The target was a bacterial polymerase nucleotidyl transferase domain-containing protein.

Target sequence: MIDVEKEIQSIADQIIEKYRPEKIILFGSAARGEFTPDSDVDLLIVKKNTPLYGIDRMRELRKLIKRRISADFLVYRPEEMEKRLQMGDPFLRAILAEGKVLYG

Starting minibinder sequence: EREAKERRMERVKSFFVEGIRKLLGELYTEEVKRIVESIASRSVYVLSRAKSPEAPEDFVSAMEALFDAAVEIKKSQ

Modelled complex:
Amino acid sequence: MIDVEKEIQSIADQIIEKYRPEKIILFGSAARGEFTPDSDVDLLIVKKNTPLYGIDRMRELRKLIKRRISADFLVYRPEEMEKRLQMGDPFLRAILAEGKVLYG
Amino acid sequence: EREAKERRMERVKSFFVEGIRKLLGELYTEEVKRIVESIASRSVYVLSRAKSPEAPEDFVSAMEALFDAAVEIKKSQ
Repeated sequence: MIDVEKEIQSIADQIIEKYRPEKIILFGSAARGEFTPDSDVDLLIVKKNTPLYGIDRMRELRKLIKRRISADFLVYRPEEMEKRLQMGDPFLRAILAEGKVLYG
Repeated sequence: EREAKERRMERVKSFFVEGIRKLLGELYTEEVKRIVESIASRSVYVLSRAKSPEAPEDFVSAMEALFDAAVEIKKSQ
């Protein structure tokens, strides 16, 4: 039986160690305490000096992380996140308002 | 599971569509609403059925582009 909370912490710890991000935020159903065995874990990751395209960032991260549950990653550079927040990006605003900061 | 991915994309879509409505205010006419919702719904349909593991991030990127277009409409006011 998979302890979802421990698995989320394991994923976060691996990201911290191997990827060295600035911040990790848990969002979505898991952050609301509504996680089920079939749910994905949603993580927003802020990382300096990432590749230009998000697809490359995601592939890089998936190679580094061992996981027992499905996880979706959104990776932003700090300046990208700041720019989108200033534009009024409603999704990022919701993540910051409702998400649980796991690191940073 | 496809249905779970579709539900998550629908939730992301709702954040962006509501954000566009609020941003545009009176500019969010029935015509603009129909176009925005059509693009967003078709994106959910296509990307929730894609086999690529990057589809969830591609969907967020698509919604970001739609929101950015709304920002440009507002700026052209």

All structures described here were computed models, and all binding outcomes were predicted from them rather than measured.

The first step changed binder Glu57 to Phe, in helix 3, and the variant was predicted to be a stronger binder than the starting design. Glutamate had rested against target Met58, whereas the ring lay against target Gly54 and Ile55. This nonpolar patch probably suited an aromatic group better than a charge. The variant became the running best.

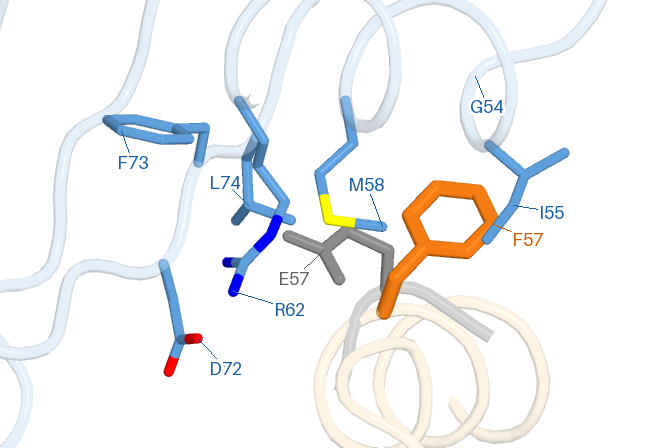
Glu57 to Phe near target Gly54, Ile55 and Met58, with the old side chain gray, the new one orange and target residues blue. These views use one predicted model apiece and draw its polar contacts as dashes; the description keeps to bonds found in a majority of the models.

With Glu64 to Gln, also in binder helix 3, predicted binding went up. Glutamate had formed a salt bridge with target Arg84 but sat close to the like charge of target Asp89. The neutral amide gave up the bridge, still touched Arg84, kept a hydrogen bond to target Tyr76 and added one to Asp89. Turning repulsion into a hydrogen bond apparently outweighed the lost charge pair, and Gln64 was kept.

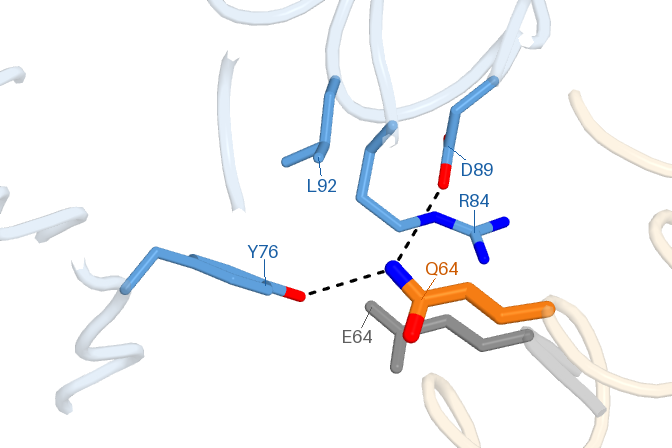
Glu64 to Gln among target Tyr76, Arg84 and Asp89.

Computed affinity following Phe16 to Tyr, in binder helix 1, turned out higher. Both rings lay against target Asp89, Pro90 and Phe91, but the hydroxyl added a hydrogen bond to Asp89. That bond may have helped, although contacts also shifted elsewhere, including a new backbone hydrogen bond from binder Pro53 to target Arg62. Tyr16 was carried forward.

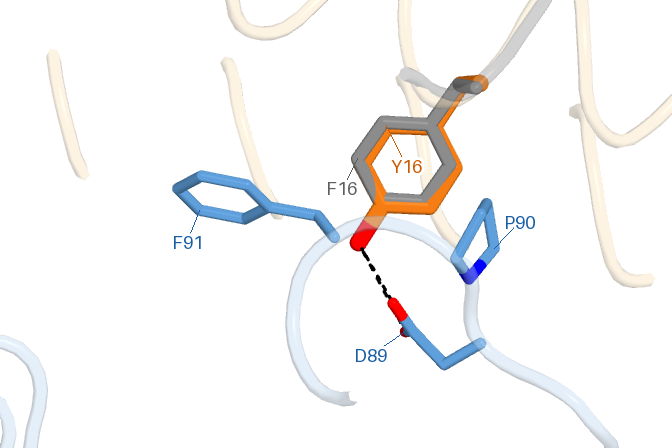
Phe16 to Tyr beside target Asp89, Pro90 and Phe91.

The Phe67 to Tyr variant, set against the running best, was modelled as a roughly equivalent binder. This helix 3 ring still covered target Gly88 and Pro90, and now hydrogen-bonded to the backbone of target Met87 and Gly88. The new bonds perhaps only repaid the cost of taking the hydroxyl out of water. Phe67 stayed.

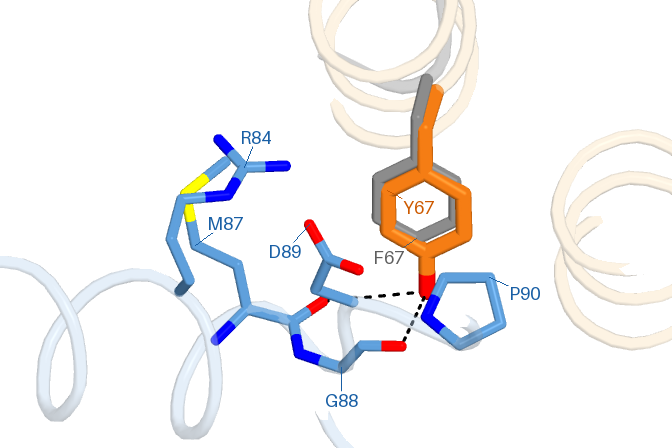
Phe67 to Tyr beside target Met87, Gly88 and Pro90.

When binder substitutions Arg8 to Ala, Glu54 to Lys and Phe57 to Tyr were combined, predicted binding went down. Ala8, in helix 1, lost the salt bridges to target Asp40, Asp42 and Asp72. Lys54, in helix 3, lost the bridge to target Arg59. Tyr57 added contacts with target Ile55 and Leu74 and a hydrogen bond to the backbone of target Phe73. Lost charge pairing was a plausible cause, but no single substitution could be blamed, and none was kept.

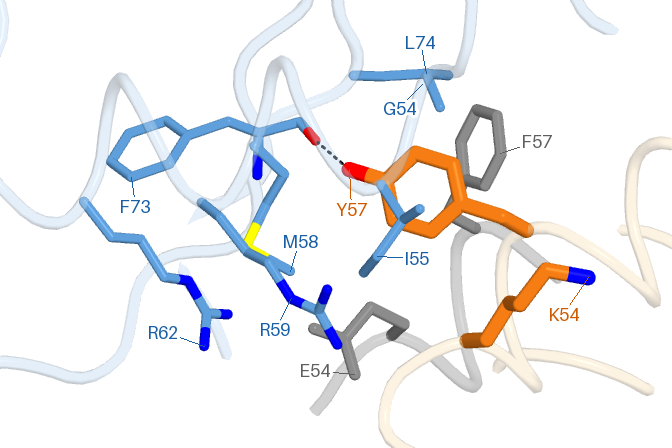
Phe57 to Tyr and Glu54 to Lys near target Ile55, Arg59, Phe73 and Leu74.

Expected affinity following Pro53 to Ala, Gln64 to Met and Phe67 to Tyr was essentially unchanged. In the binder loop before helix 3, Ala53 retained the backbone hydrogen bond to target Arg62. Met64 exchanged hydrogen bonds for packing against target Tyr76 and Leu92, and Tyr67 again bonded to the target backbone. Gains and losses may have cancelled, and the running best stood.

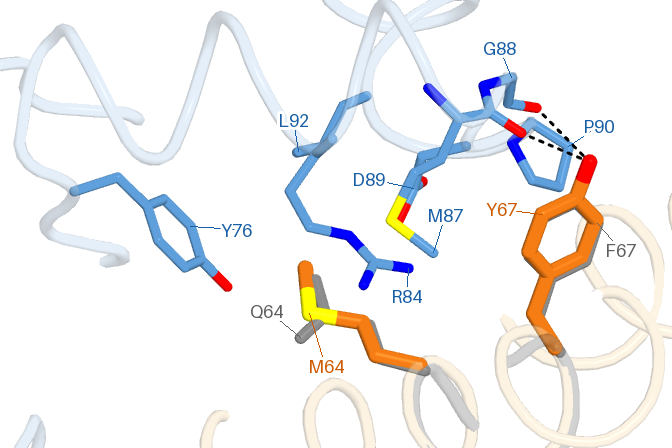
Phe67 to Tyr and Gln64 to Met near target Tyr76, Arg84, Gly88 and Leu92.

The Asp68 to Met variant was predicted to be a far weaker binder than the running best. Methionine preserved this helix 3 position's contact with target Met87 but could not replace its salt bridge to target Arg84. Binder Arg8 also lost its bridge to target Asp42. With position 64 already neutral, Asp68 was probably an important counter-charge for Arg84, and it was retained.

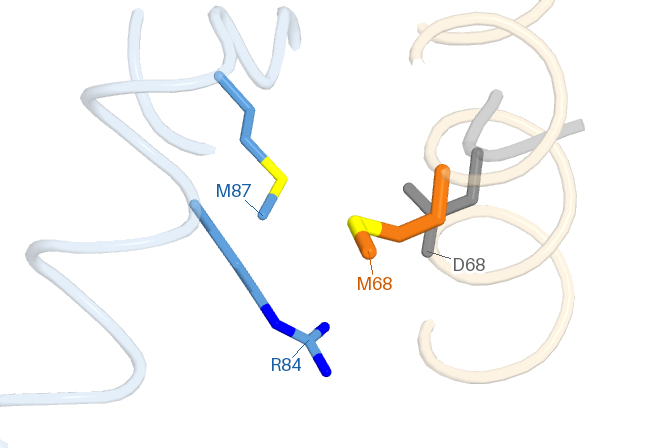
Asp68 to Met beside target Arg84 and Met87.

On changing binder Tyr16 to Glu, predicted binding fell sharply. The variant could not be placed reliably on the target, so its contacts were unknown. The substitution removed a ring from target Pro90 and Phe91 and would have brought a negative charge near target Asp89, either of which could have been costly. Tyr16 remained.

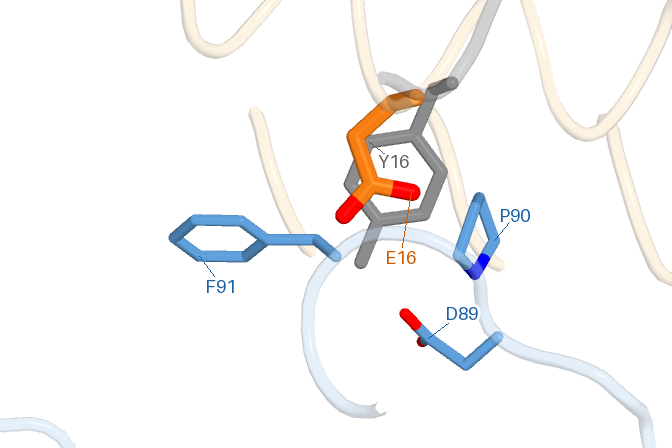
Tyr16 to Glu, laid onto the earlier design's pose, with target Asp89, Pro90 and Phe91.

Modelled affinity following Gln64 to Asp turned out far lower. Aspartate formed a salt bridge with target Arg84 but lost the hydrogen bonds to target Tyr76 and Asp89, and binder Tyr16 lost its hold on Asp89 too. As with the original glutamate, an acid beside Asp89 seemed to cost more than the bridge returned. The substitution was discarded.

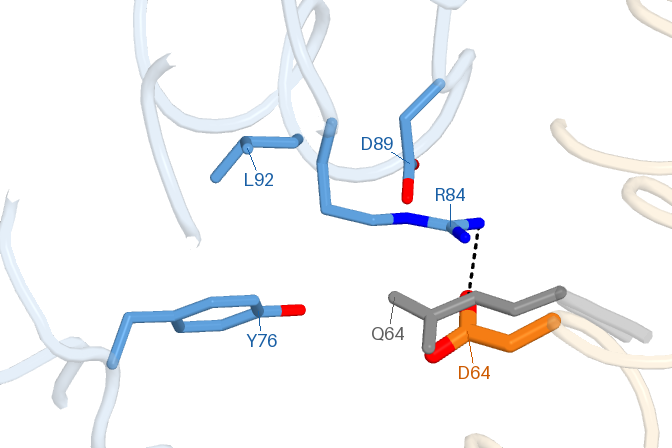
Gln64 to Asp among target Tyr76, Arg84 and Asp89.

Set against the running best, the Gly19 to Ile variant was computed to be a much weaker binder. Glycine, in helix 1, had only grazed target Pro90, and the variant gave no trustworthy model of the complex. A bulky, branched side chain probably could not fit where the helix approached the target. Gly19 was left in place.

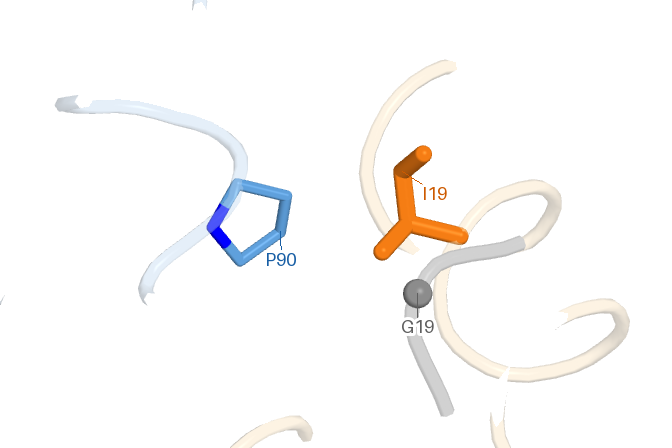
Gly19 to Ile beside target Pro90.

With binder Phe67 to Ser, expected binding dropped steeply. Phenylalanine had covered target Gly88 and Pro90, while the serine variant's position on the target was uncertain. Since tyrosine had been tolerated here, the likely requirement was a broad ring surface, which a small polar residue could not supply. Phe67 was again retained.

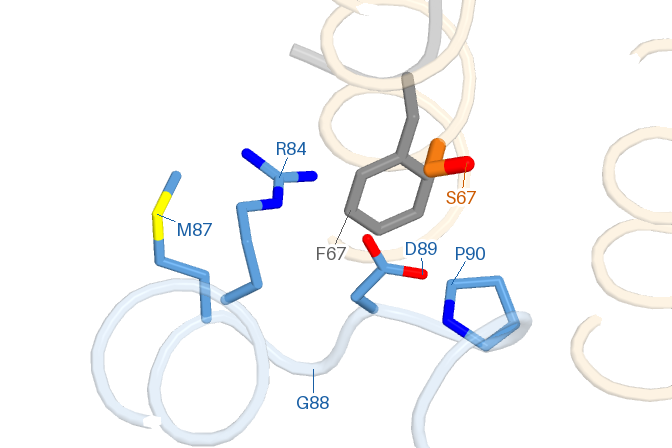
Phe67 to Ser near target Gly88, Asp89 and Pro90.

Predicted affinity following Pro56 to Tyr, early in binder helix 3, was about the same. Tyrosine touched target Asp72, as proline had, without finding another partner. Elsewhere, binder Gln64 lost its hydrogen bond to target Asp89, and binder Glu1 came near the like charge of target Asp38. The larger side chain brought no evident net benefit and was not adopted.

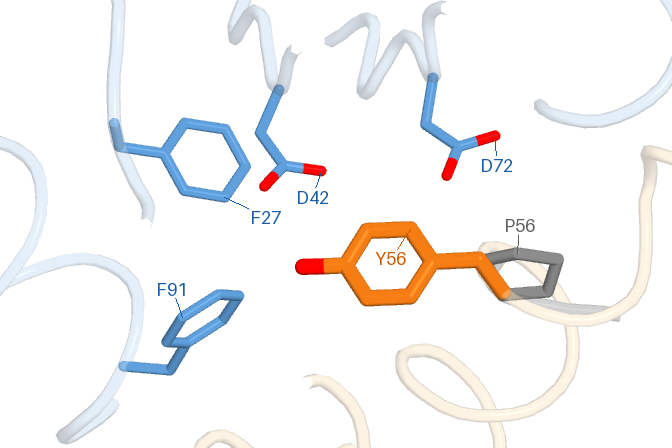
Pro56 to Tyr near target Phe27, Asp42 and Asp72.

The Glu1 to Ser variant was predicted to bind more strongly than the running best. At the binder's amino terminus, glutamate had made no lasting contact, whereas serine hydrogen-bonded to target Asp38. Removing an acid from the neighborhood of that aspartate, forming the bond, or both could have explained the gain. Ser1 was carried forward.

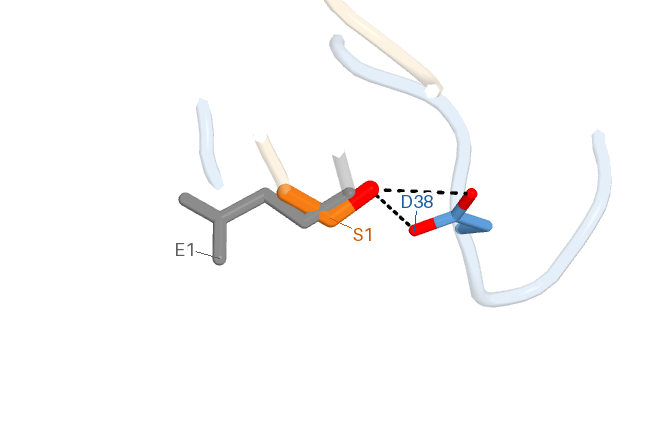
Glu1 to Ser beside target Asp38.

After binder Ser1 to Lys, computed binding stayed put. Lysine lost the hydrogen bond to target Asp38 and found no stable partner. This suggested that the preceding gain owed more to removing glutamate than to serine's particular bond, although loose attraction between lysine and Asp38 might have compensated. Ser1 stayed.

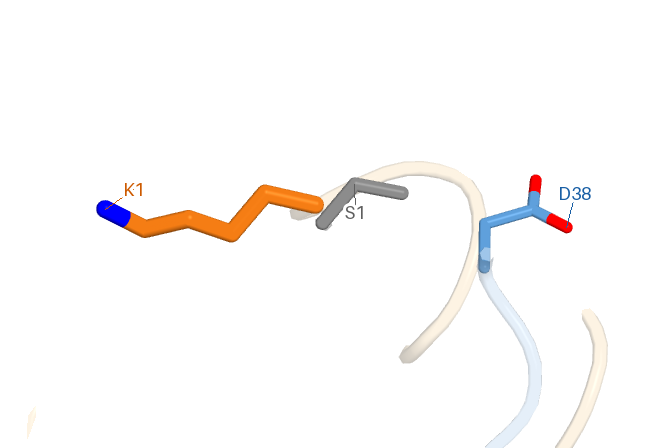
Ser1 to Lys beside target Asp38.

Modelled affinity following Pro56 to Phe turned out higher. Proline by now only brushed target Asp72, while phenylalanine lay against both Asp72 and target Phe27. Binder Ala4 and Phe57 also gained contacts with target Asp38 and Ile55, respectively. The aromatic contact with Phe27, which tyrosine had not made, plausibly helped, though the two rings were tried in slightly different backgrounds. Phe56 joined the running best.

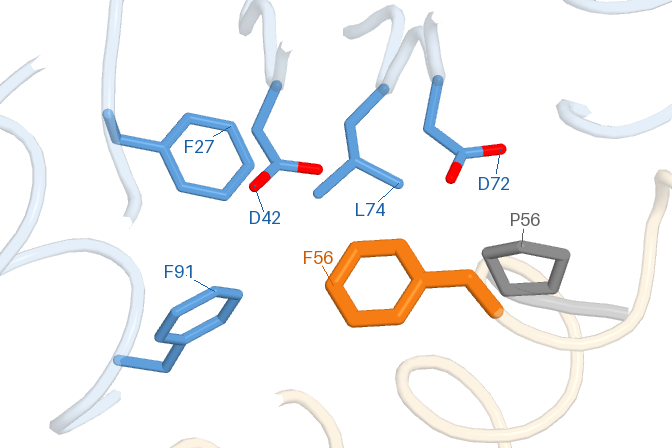
Pro56 to Phe near target Phe27, Asp72 and Leu74.

The Phe57 to Met variant was, by prediction, about as strong a binder as the running best. Methionine kept the contacts with target Gly54 and Ile55 and exchanged target Met58 for Leu74. The patch thus appeared to need nonpolar bulk more than a ring as such. Phe57 was retained.

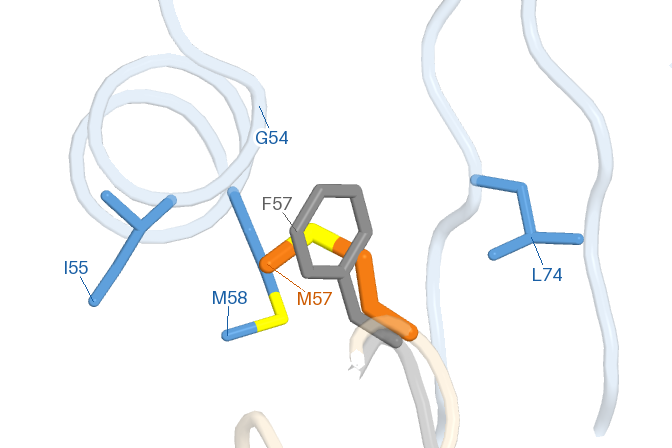
Phe57 to Met among target Gly54, Ile55, Met58 and Leu74.

With binder substitutions Arg8 to Lys, Phe15 to Leu and Ser43 to Leu together, predicted binding went up. Lys8 preserved the salt bridges to target Asp40, Asp42 and Asp72. Leu15, in helix 1, touched target Phe91 and Ala94 as phenylalanine had, and position 43, in helix 2, made no persistent target contact in either form. Binder Ser1 gained a hydrogen bond between its backbone and that of target Asp38. These modest changes did not single out a cause, and all three substitutions were kept.

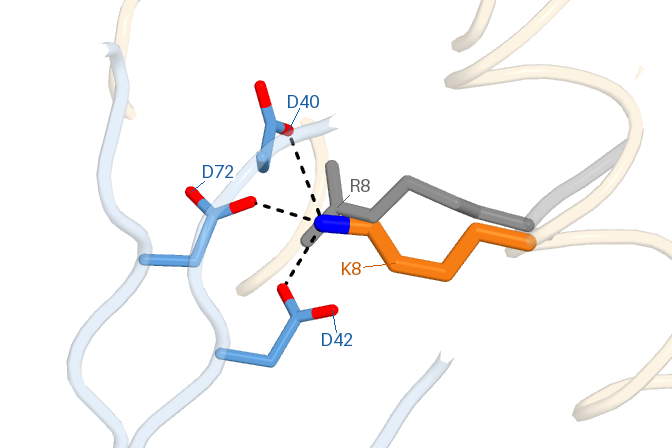
Arg8 to Lys among target Asp40, Asp42 and Asp72.

Expected affinity following Arg7 to Ala, in binder helix 1, was effectively unchanged. Neither side chain engaged the target consistently, although the contacts of binder Ser1 with target Asp38 rearranged. Unlike its neighbor Lys8, this basic residue seemed to contribute little to the interface. The running best stood.

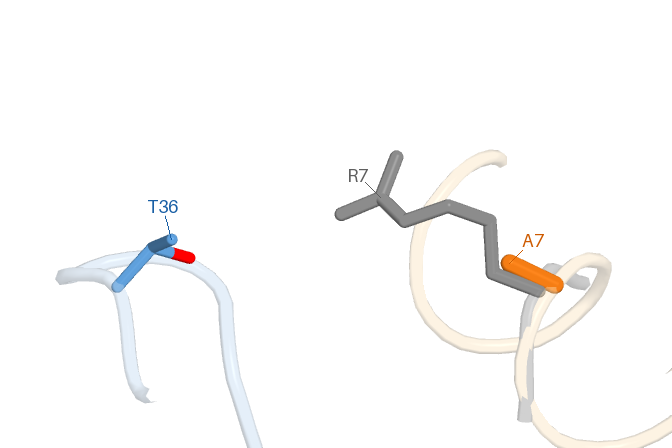
Arg7 to Ala near target Thr36.

The Tyr16 to Phe variant, set against the running best, was computed to be a comparable binder. The ring still lay on target Pro90 and Phe91 but lost its contact and hydrogen bond with target Asp89, and binder Leu15 lost contact with Phe91. The contacts did not explain why tyrosine had been favored earlier yet was dispensable here; its advantage may have depended on the surrounding sequence. Tyr16 was kept.

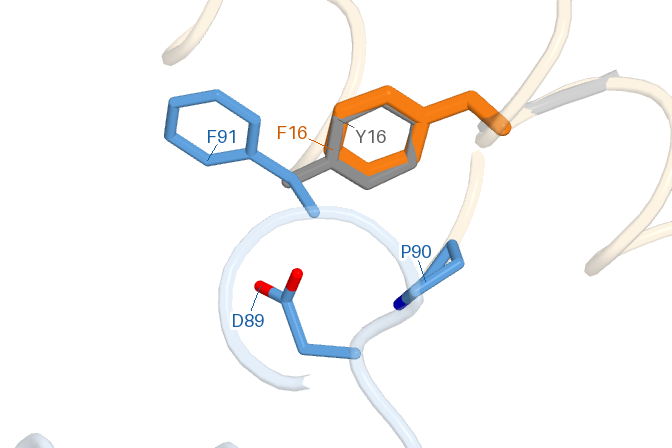
Tyr16 to Phe beside target Asp89, Pro90 and Phe91.

The best design overall carried Glu1 to Ser, Arg8 to Lys, Phe15 to Leu, Phe16 to Tyr, Ser43 to Leu, Pro56 to Phe, Glu57 to Phe and Glu64 to Gln. Its interface was modelled with confidence, and it was predicted to bind far better than the starting design.

Final sequence: SREAKERKMERVKSLYVEGIRKLLGELYTEEVKRIVESIASRLVYVLSRAKSPEAFFDFVSAMQALFDAAVEIKKSQ

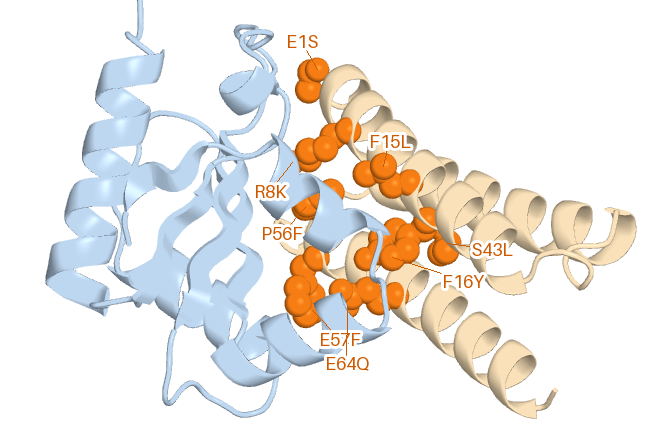
The whole final complex, with the target pale blue, the binder pale orange and side chains that differ from the start as orange spheres.

Taken together, the predictions favored a binder that presented nonpolar side chains from helices 1 and 3. They favored Phe or Tyr at binder positions 16 and 67, around target Pro90, and Phe at 56, against target Phe27. Phe or Met served at 57, against target Gly54 and Ile55, while binder Val12 and Leu15 covered target Phe91.

Around this packing, the favored designs matched the target's charges. A basic residue at binder position 8 faced target Asp40, Asp42 and Asp72, and binder Glu54 faced target Arg59, although both positions were varied only in combinations. Binder Asp68 paired with target Arg84, and position 64 did best with a neutral side chain such as Gln. The predictions argued against acids at binder positions 1, 16, 57 and 64, against losing the acid at 68 or the ring at 67, and against a bulky replacement for Gly19.